The surface this antibody covers lies on a four helix bundle protein from Idiomarina. It spans a basic stretch near the N terminus, a helical face beside it, and part of a helix near the C terminus.

Target sequence: MSYKKLRVWQGAMEIAVEVLRLAEPCRNFALVDQIRRSAISVPSNIAEGITRESEKEKNHFLNIAKASNAELETQLLIAMELGYFEQDVCKRLLQQQQKVNFQLHHLKNKVALKARPT

The starting binder is an antibody Fv: VH: EVQLVESGGGLIQPGGSLRLSCVVSGFDLSNAQLSWIRQAPGKGLEWVSVIILADRTRYADSVKGRFTISRDSSQNTLYLQMNSLRAEDTAVYYCARLGLFSNAWGQGTLVTVSS VL: DIQMTQSPSPLSASVGDRVTITCQASQDILNSVNWYQQKPGKAPKLLIHDATSLEAGVPSRFSGSGSGTDFTFTISSLQPEDIATYYCQQGFTNELTFGGGTKVEIK

The two are predicted to dock like this:
Amino acid sequence: MSYKKLRVWQGAMEIAVEVLRLAEPCRNFALVDQIRRSAISVPSNIAEGITRESEKEKNHFLNIAKASNAELETQLLIAMELGYFEQDVCKRLLQQQQKVNFQLHHLKNKVALKARPT
Amino acid sequence: EVQLVESGGGLIQPGGSLRLSCVVSGFDLSNAQLSWIRQAPGKGLEWVSVIILADRTRYADSVKGRFTISRDSSQNTLYLQMNSLRAEDTAVYYCARLGLFSNAWGQGTLVTVSS
Amino acid sequence: DIQMTQSPSPLSASVGDRVTITCQASQDILNSVNWYQQKPGKAPKLLIHDATSLEAGVPSRFSGSGSGTDFTFTISSLQPEDIATYYCQQGFTNELTFGGGTKVEIK
């Protein structure tokens, strides 16, 4: 199945694009660089995982996607605390990120069950 | 407030063409996942088409090759071009934003395909 | 395409009854099922997303369960205002296919 058909990938892409746009005027270059990397990493690793043939490799990249999503969550909380992003926008992005996290959790667990030796 | 308003429905003969419009507000149309869903009188909901990021499109088999979904961000409008219309295309057509984060529907526009 | 097979259709029940509607997907869709209520002349209203999560403002008598291919929607105690047609819809892919619908009527 092409990863482009998956709504979780579409959702991760929407978050990434919006986060990158929000980060454009921010002058905290170290924080912005980390936010960009995490935001891009989520949909990239979903695509990588879905493209791989072995269930073990799928699980590996989906784990990376989930970890990157947790990094992004932390970085959005930091940006909100420091006032770099408008608070209502950050709260909405965090809710959306949580939906992606939930879907990644289920997708990863399905793949992990298939990857178990029997 | 997210709003979607469909227009362009009407009565058309089989083989004809019709273009539906959906004017949107309250969100950025350019990257949103936007769908057309139809419902024949007295029948269930049927997914017709979707447009997603980078203007990628998908179609139900029943309309593939005859219908074209598109959007114009400068007009805040989603379109459904319907060609080679058949009687079985008679339905209320809903425009909807049905992404992972959103669930918003228009009120629908009726298309009747009849001799 | 992912097919969604919904049953029963239709359904008659008494006020206060427990109502159960099932939906089967043609392939594993994880928990990616949504449940809608539609009243005549209106657009569908989302009640439950991701198999089990209630939308804001939806009464707690509505619930959903299941994962994989088999999903269940339950009204724990049917009320007169719950007369409507209910649809399941897969949300795993962007080809958002619907079940055939279940019209719920009061006996």
């Amino acid at each position: 199945m092409s990863y482009k058909k998956l709504r979780v990938w579409q959702g991760a892409m929407e978050i990434a694009v919006e986060v990158l746009r929000l980060a454009e005027p921010c002058r905290n270059f170290a924080l912005v660089d980390q936010i960009r990397r995490s935001a891009i990493s989520v949909p990239s690793n979903i695509a990588e995982g879905i493209t791989r043939e072995s269930e073990k490799e799928k699980n590996h990249f989906l784990n990376i996607a989930k970890a990157s999503n947790a990094e992004l969550e932390t970085q959005l909380l930091i940006a909100m605390e420091l006032g770099y992003f408008e608070q209502d926008v950050c709260k909405r992005l965090l809710q959306q990120q949580q939906k992606v996290n939930f879907q990644l959790h289920h997708l990863k667990n399905k793949v992990a069950l298939k990857a178990r030796p029997t | 407030e997210v709003q979607l308003v469909e227009s362009g429905g009407g009565l058309i003969q089989p083989g004809g063409s019709l273009r539906l419009s959906c004017v949107v507000s309250g969100f950025d149309l350019s990257n949103a996942q936007l769908s057309w869903i139809r419902q024949a009188p007295g029948k269930g909901l049927e997914w017709v088409s979707v447009i997603i990021l980078a203007d990628r499109t998908r179609y139900a088999d029943s309309v593939k090759g005859r219908f074209t979904i598109s959007r114009d961000s400068s007009q805040n409008t989603l379109y459904l071009q319907m060609n080679s219309l058949r009687a079985e295309d008679t339905a209320v057509y809903y425009c909807a934003r049905l992404g992972l984060f959103s669930n918003a529907w228009g009120q629908g526009t009726l298309v009747t395909v009849s001799s | 395409d992912i097919q969604m097979t919904q049953s029963p259709s239709p359904l008659s029940a008494s006020v206060g009854d427990r109502v159960t509607i099932t939906c089967q997907a043609s392939q594993d869709i994880l928990n990616s099922v949504n449940w809608y209520q539609q009243k005549p002349g209106k657009a569908p209203k989302l009640l439950i997303h991701d198999a089990t999560s209630l939308e804001a403002g939806v009464p707690s008598r509505f619930s959903g369960s299941g994962s994989g291919t088999d999903f269940t929607f339950t009204i724990s105690s049917l009320q007169p205002e719950d007369i409507a047609t209910y649809y399941c819809q897969q949300g795993f892919t962007n080809e958002l296919t619907f079940g055939g619908g279940t019209k719920v009527e009061i006996k």

H: and L: mark its heavy and light chains, each numbered sequentially, and target residues have no prefix. At the outset, CDR-H3 and CDR-L3 meet around R7, CDR-H3 also reaches I15 and V100, and CDR-L1 lies along Q103, H106 and K110. Every structure here, and every gain, loss or tie, is a computational estimate rather than a measurement. Each candidate is compared with the parent sequence, the best design up to that point.

## Candidate 1: L:S53K+L:N94D

L:S53 in CDR-L2 has no steady contact, while L:N94 in CDR-L3 hydrogen bonds to the backbone of K4 and K5. The candidate scores above the parent sequence, and both edits carry forward.

L:K53 lays its long side chain against F102. L:D94 keeps the K5 backbone bond and trades the K4 bond for one to Q10. An acid plausibly suits this basic neighborhood, though either edit could explain the gain.

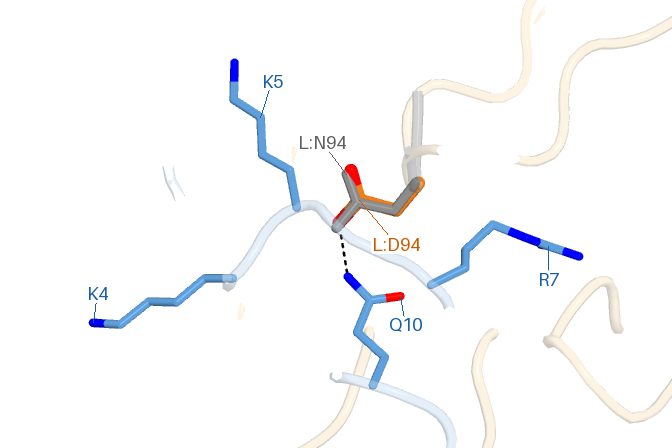
L:N94D near K4, K5, R7 and Q10, with the old side chain gray, the new one orange and target residues blue. Only one of the repeated predictions is pictured each time, with dashes for its possible hydrogen bonds; some don't hold up in repeat predictions, and the text doesn't count them.

## Candidate 2: L:L30R+L:L96F

L:L30 in CDR-L1 rests against L107 and K110, and L:L96 in CDR-L3 against R7. With both replaced, the modelled interface deteriorates sharply.

No reliable pose emerges. Arginine may be repelled by K110, or phenylalanine may crowd R7.

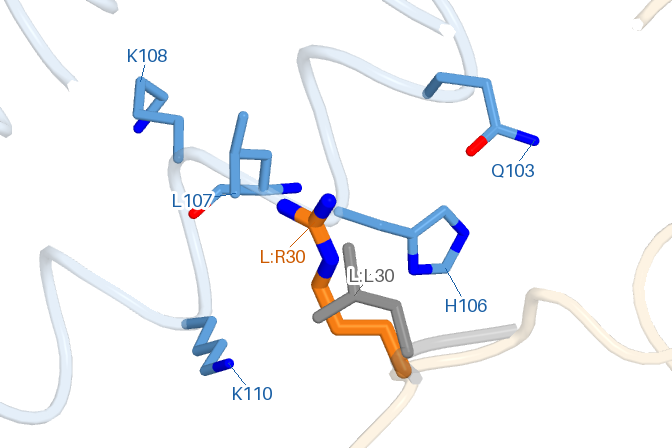
L:L30R overlaid on the parent pose, near H106, L107 and K110.

## Candidate 3: H:G99S+L:S32L

H:G99 in CDR-H3 bonds to R7 through its backbone, and L:S32 in CDR-L1 hydrogen bonds to Q103. The prediction is essentially unchanged, so the parent stays.

Serine preserves the backbone bond, while leucine substitutes packing for the bond to Q103. That polar contact appears replaceable.

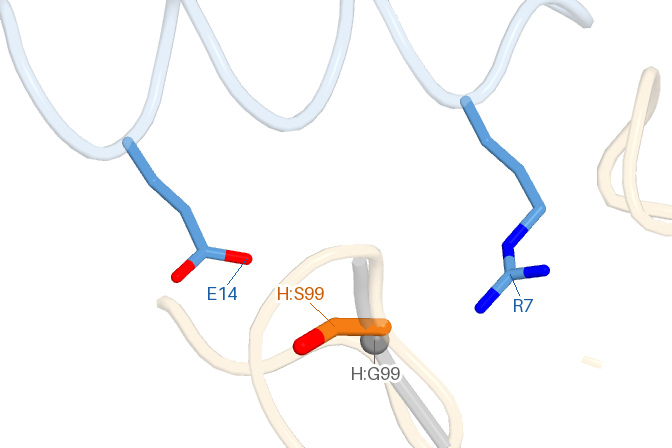
H:G99S beside R7 and E14.

## Candidate 4: H:F101V+L:S32D

H:F101 in CDR-H3 sits among G11, I15, Q96, K99 and V100, and L:S32 bonds to Q103. This pair scores about level with the parent and is not kept.

Valine reaches only K99. L:D32 bonds to Q103 as L:D50 lets go of it, and H:Q33 and H:L100 gain contacts with R7. These shifts may offset the loss of the ring.

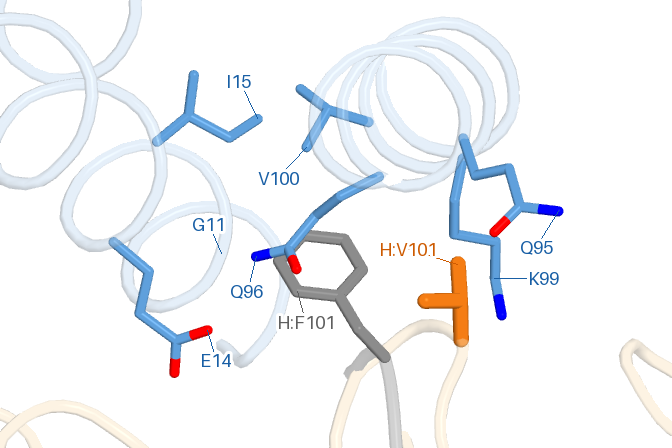
H:F101V among G11, I15, Q96, K99 and V100.

## Candidate 5: L:D50V+L:L96W

L:D50 in CDR-L2 forms a salt bridge with K99, touches F102 and hydrogen bonds to Q103, while L:L96 contacts R7. The edits are predicted to destabilize the complex severely.

The model cannot place the binder with confidence. Valine gives up aspartate's polar chemistry, and tryptophan adds bulk beside R7. Both aromatic edits at L:96 accompany heavy losses, but neither is tested alone.

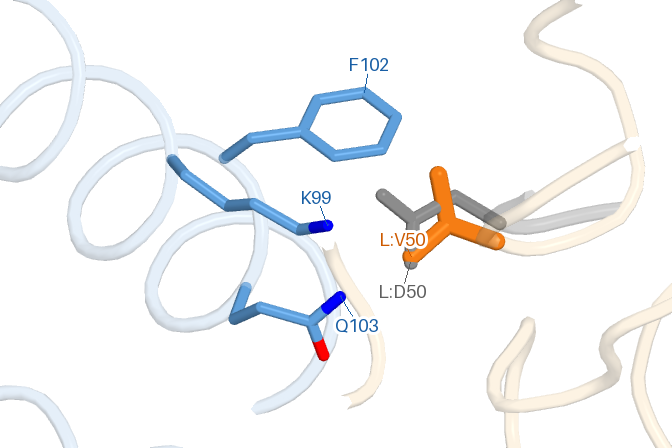
L:D50V overlaid on the parent pose, near K99, F102 and Q103.

## Candidate 6: L:G91A+L:L96V

Both CDR-L3 residues meet R7, L:G91 through a backbone hydrogen bond and L:L96 through packing. The candidate comes out neither ahead nor behind in the prediction, and the parent stands.

Alanine leans on R7 without the bond, and the shorter valine loses steady contact. A methyl group added at one position may make up for trimming the other.

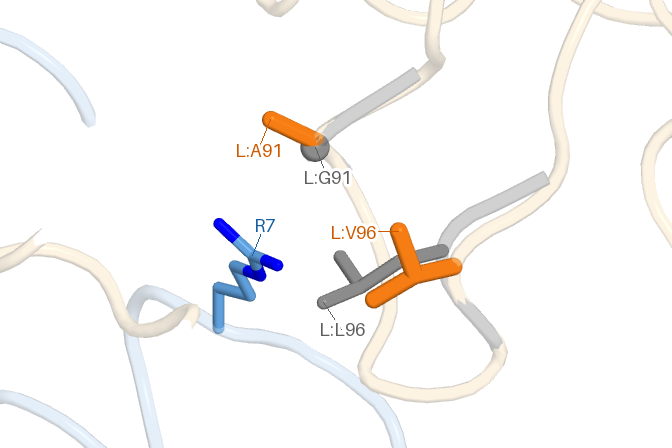
L:G91A+L:L96V around R7.

## Candidate 7: H:I52T+L:S32T

H:I52 in CDR-H2 lies against Q10, and L:S32 bonds to Q103. The modelled interface improves, and both threonines join the parent sequence.

Each only grazes its partner. Elsewhere, H:L100 shifts its contact from Q103 to R7, and L:H49 meets K99. The contacts offer no clear explanation, and neither edit can take sole credit.

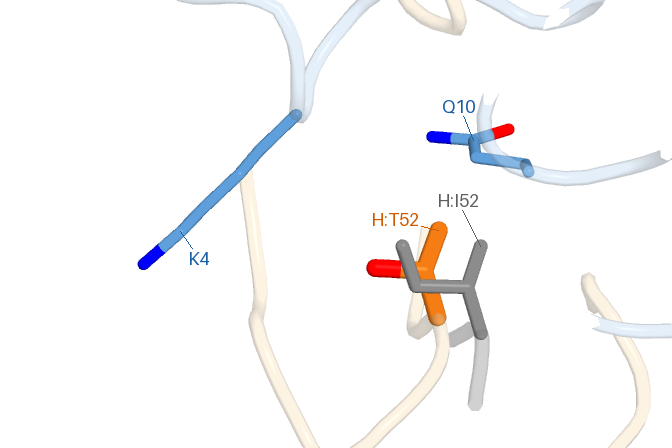
H:I52T near K4 and Q10.

## Candidate 8: L:N31V

L:N31 in CDR-L1 touches H106. Valine here comes out ahead in the prediction and is carried forward.

L:V31 contacts both F102 and H106, although L:H49 loses hold of K99. This edit stands alone, so the gain belongs to it. A compact nonpolar side chain probably suits these rings better than an amide, which is costly to shield from water.

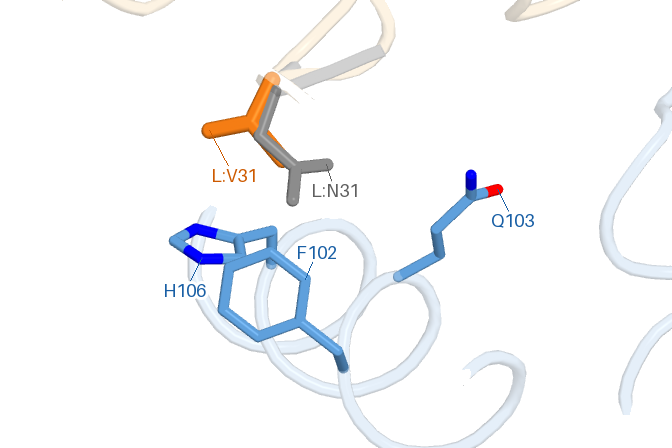
L:N31V beside F102, Q103 and H106.

## Candidate 9: H:F101W+L:D28N

H:F101 nestles among G11, E14, I15, Q96, K99 and V100, while L:D28 in CDR-L1 forms a salt bridge with K110. The candidate scores far below the parent.

Its pose is too uncertain to read. Tryptophan may be too wide for the space between the helices, and asparagine removes a favorable charge. Either could contribute.

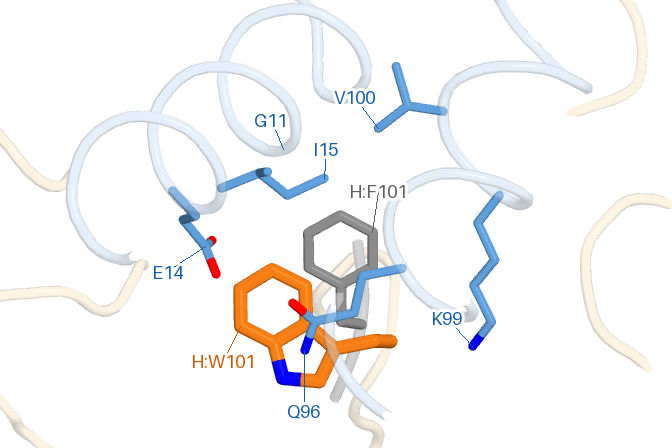
H:F101W overlaid on the parent pose, among G11, E14, I15, Q96, K99 and V100.

## Candidate 10: H:L53V+L:G91L

H:L53 in CDR-H2 rests on M13, and the backbone of L:G91 bonds to R7. The pair falls far behind in the prediction.

Locally, little looks amiss: valine touches W9 and M13, and leucine keeps the bond while pressing against R7. But H:L98 loses its own backbone bond to R7, and H:L100 leaves G11. The added bulk may displace CDR-H3, though the valine could share the blame.

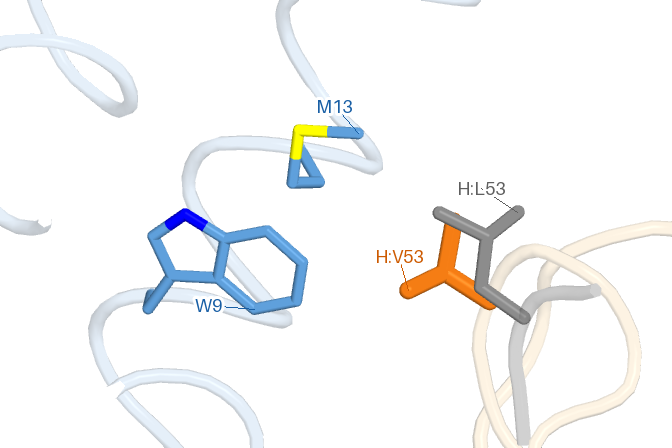
H:L53V beside W9 and M13.

## Candidate 11: L:G91P

Proline replaces the same glycine, whose backbone bonds to R7. The modelled interface deteriorates.

L:P91 touches R7 without the bond, and L:L96 loses its contact there. A new salt bridge from L:E95 to K5 does not make up the difference. Since alanine also lost the bond in a neutral pair, proline's bulk or rigidity is the likelier problem.

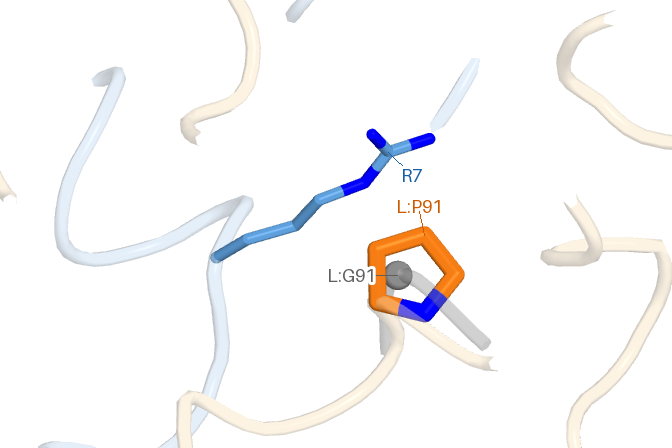
L:G91P beside R7.

## Candidate 12: H:R56Q+H:F101Y

H:R56 in CDR-H2 lies against the like-charged K4, and H:F101 sits between the helices around I15 and V100. The result is a predicted tie, leaving the parent in place.

Glutamine removes the close positive charge but also the contact. Tyrosine keeps most of the ring's packing and bonds to the backbone of G11. Changes that look helpful bring no net gain here.

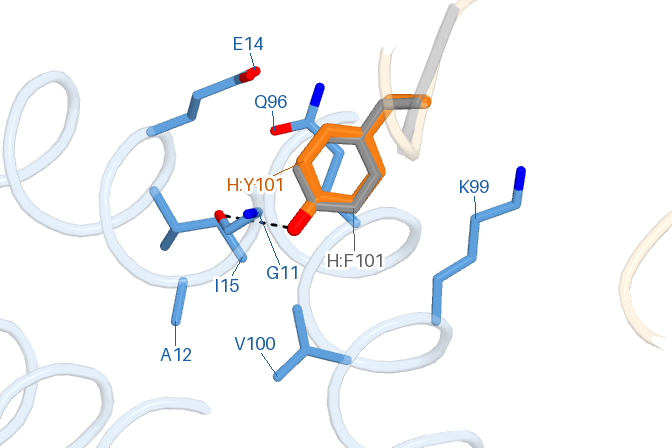
H:F101Y among G11, I15, Q96, K99 and V100.

## Candidate 13: L:D50A

In the current parent, L:D50 touches F102 and hydrogen bonds to Q103. Alanine is predicted to destabilize the complex greatly.

No dependable pose remains, and this time a single edit is responsible. Candidate 4 lost the Q103 bond without a net penalty, but retained this aspartate and added another nearby. Negative charge near K99, or a polar partner for Q103, may therefore be what matters.

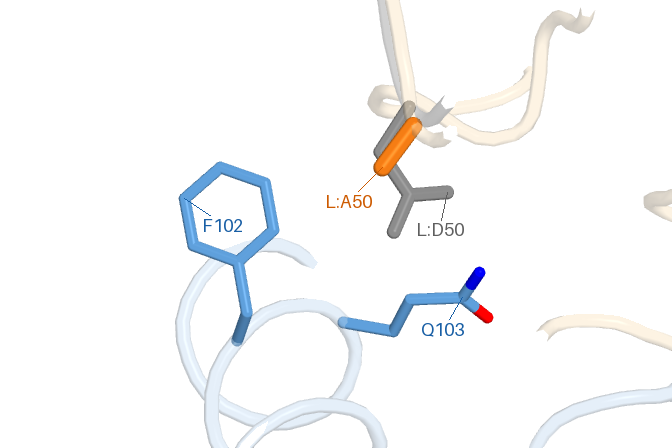
L:D50A overlaid on the parent pose, near F102 and Q103.

## Candidate 14: L:K53F

L:K53 lies against F102. Phenylalanine scores about the same, so lysine stays.

The new ring contacts F102 too. This position seems to need neither a positive charge nor an aromatic ring in particular.

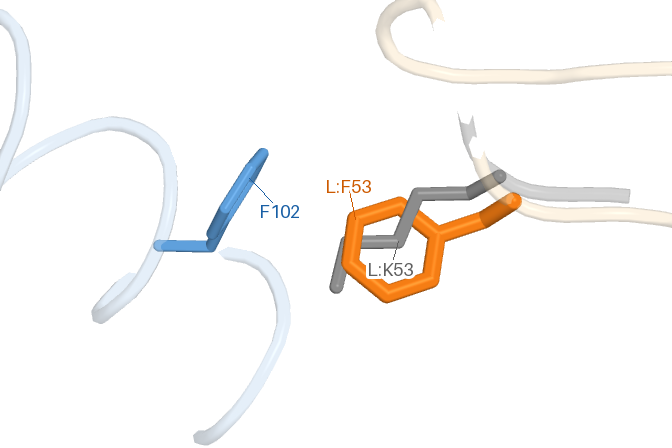
L:K53F beside F102.

## Candidate 15: H:N31F+L:D28H

H:N31 in CDR-H1 only brushes R21, while L:D28 pairs with K110. The modelled interface holds steady, and neither edit is kept.

Phenylalanine reaches E14 and V17, and histidine touches K110 without the salt bridge. A gain may cancel a loss, or both positions may be tolerant. This weakens the case that the lost charge alone sank candidate 9.

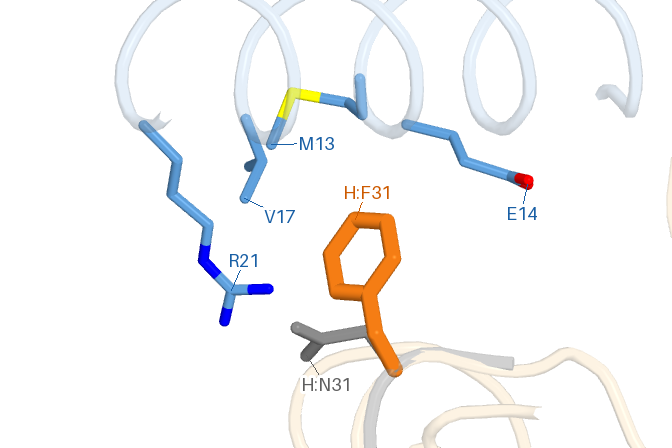
H:N31F near M13, E14, V17 and R21.

## What this target wants

The best design is candidate 8, which carries H:I52T+L:N31V+L:S32T+L:S53K+L:N94D. It scores far above the starting antibody, with a confidently modelled interface.

Final sequence: VH: EVQLVESGGGLIQPGGSLRLSCVVSGFDLSNAQLSWIRQAPGKGLEWVSVITLADRTRYADSVKGRFTISRDSSQNTLYLQMNSLRAEDTAVYYCARLGLFSNAWGQGTLVTVSS VL: DIQMTQSPSPLSASVGDRVTITCQASQDILVTVNWYQQKPGKAPKLLIHDATKLEAGVPSRFSGSGSGTDFTFTISSLQPEDIATYYCQQGFTDELTFGGGTKVEIK

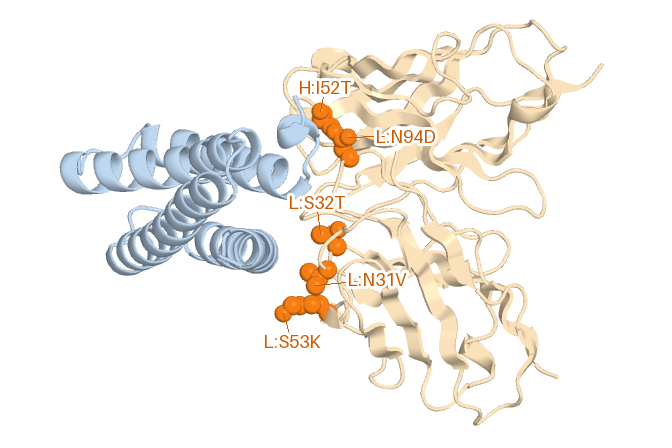
The final complex, with the target pale blue, the binder pale orange and side chains that differ from the start as orange spheres.

The predictions favor a close fit around R7, held by backbone bonds from H:L98, H:G99, L:G91 and L:F92. They prefer glycine or possibly alanine at L:91, and leucine or valine at L:96. Beside them, L:D94 bonds to K5 and Q10, although its benefit is never isolated.

On the C-terminal helix, the clearest predicted preferences are aspartate at L:50, facing Q103, and a compact nonpolar residue at L:31, against F102 and H106. L:L30 covers L107, while L:32 and L:53 accept varied chemistry. Between the helices, phenylalanine or tyrosine at H:101 makes broad contact, though valine ties in one pairing.

The predictions argue most directly against alanine at L:50 and proline at L:91. They also counsel caution with valine at L:50, leucine at L:91, aromatics at L:96, arginine at L:30 and tryptophan at H:101, each seen only alongside another edit.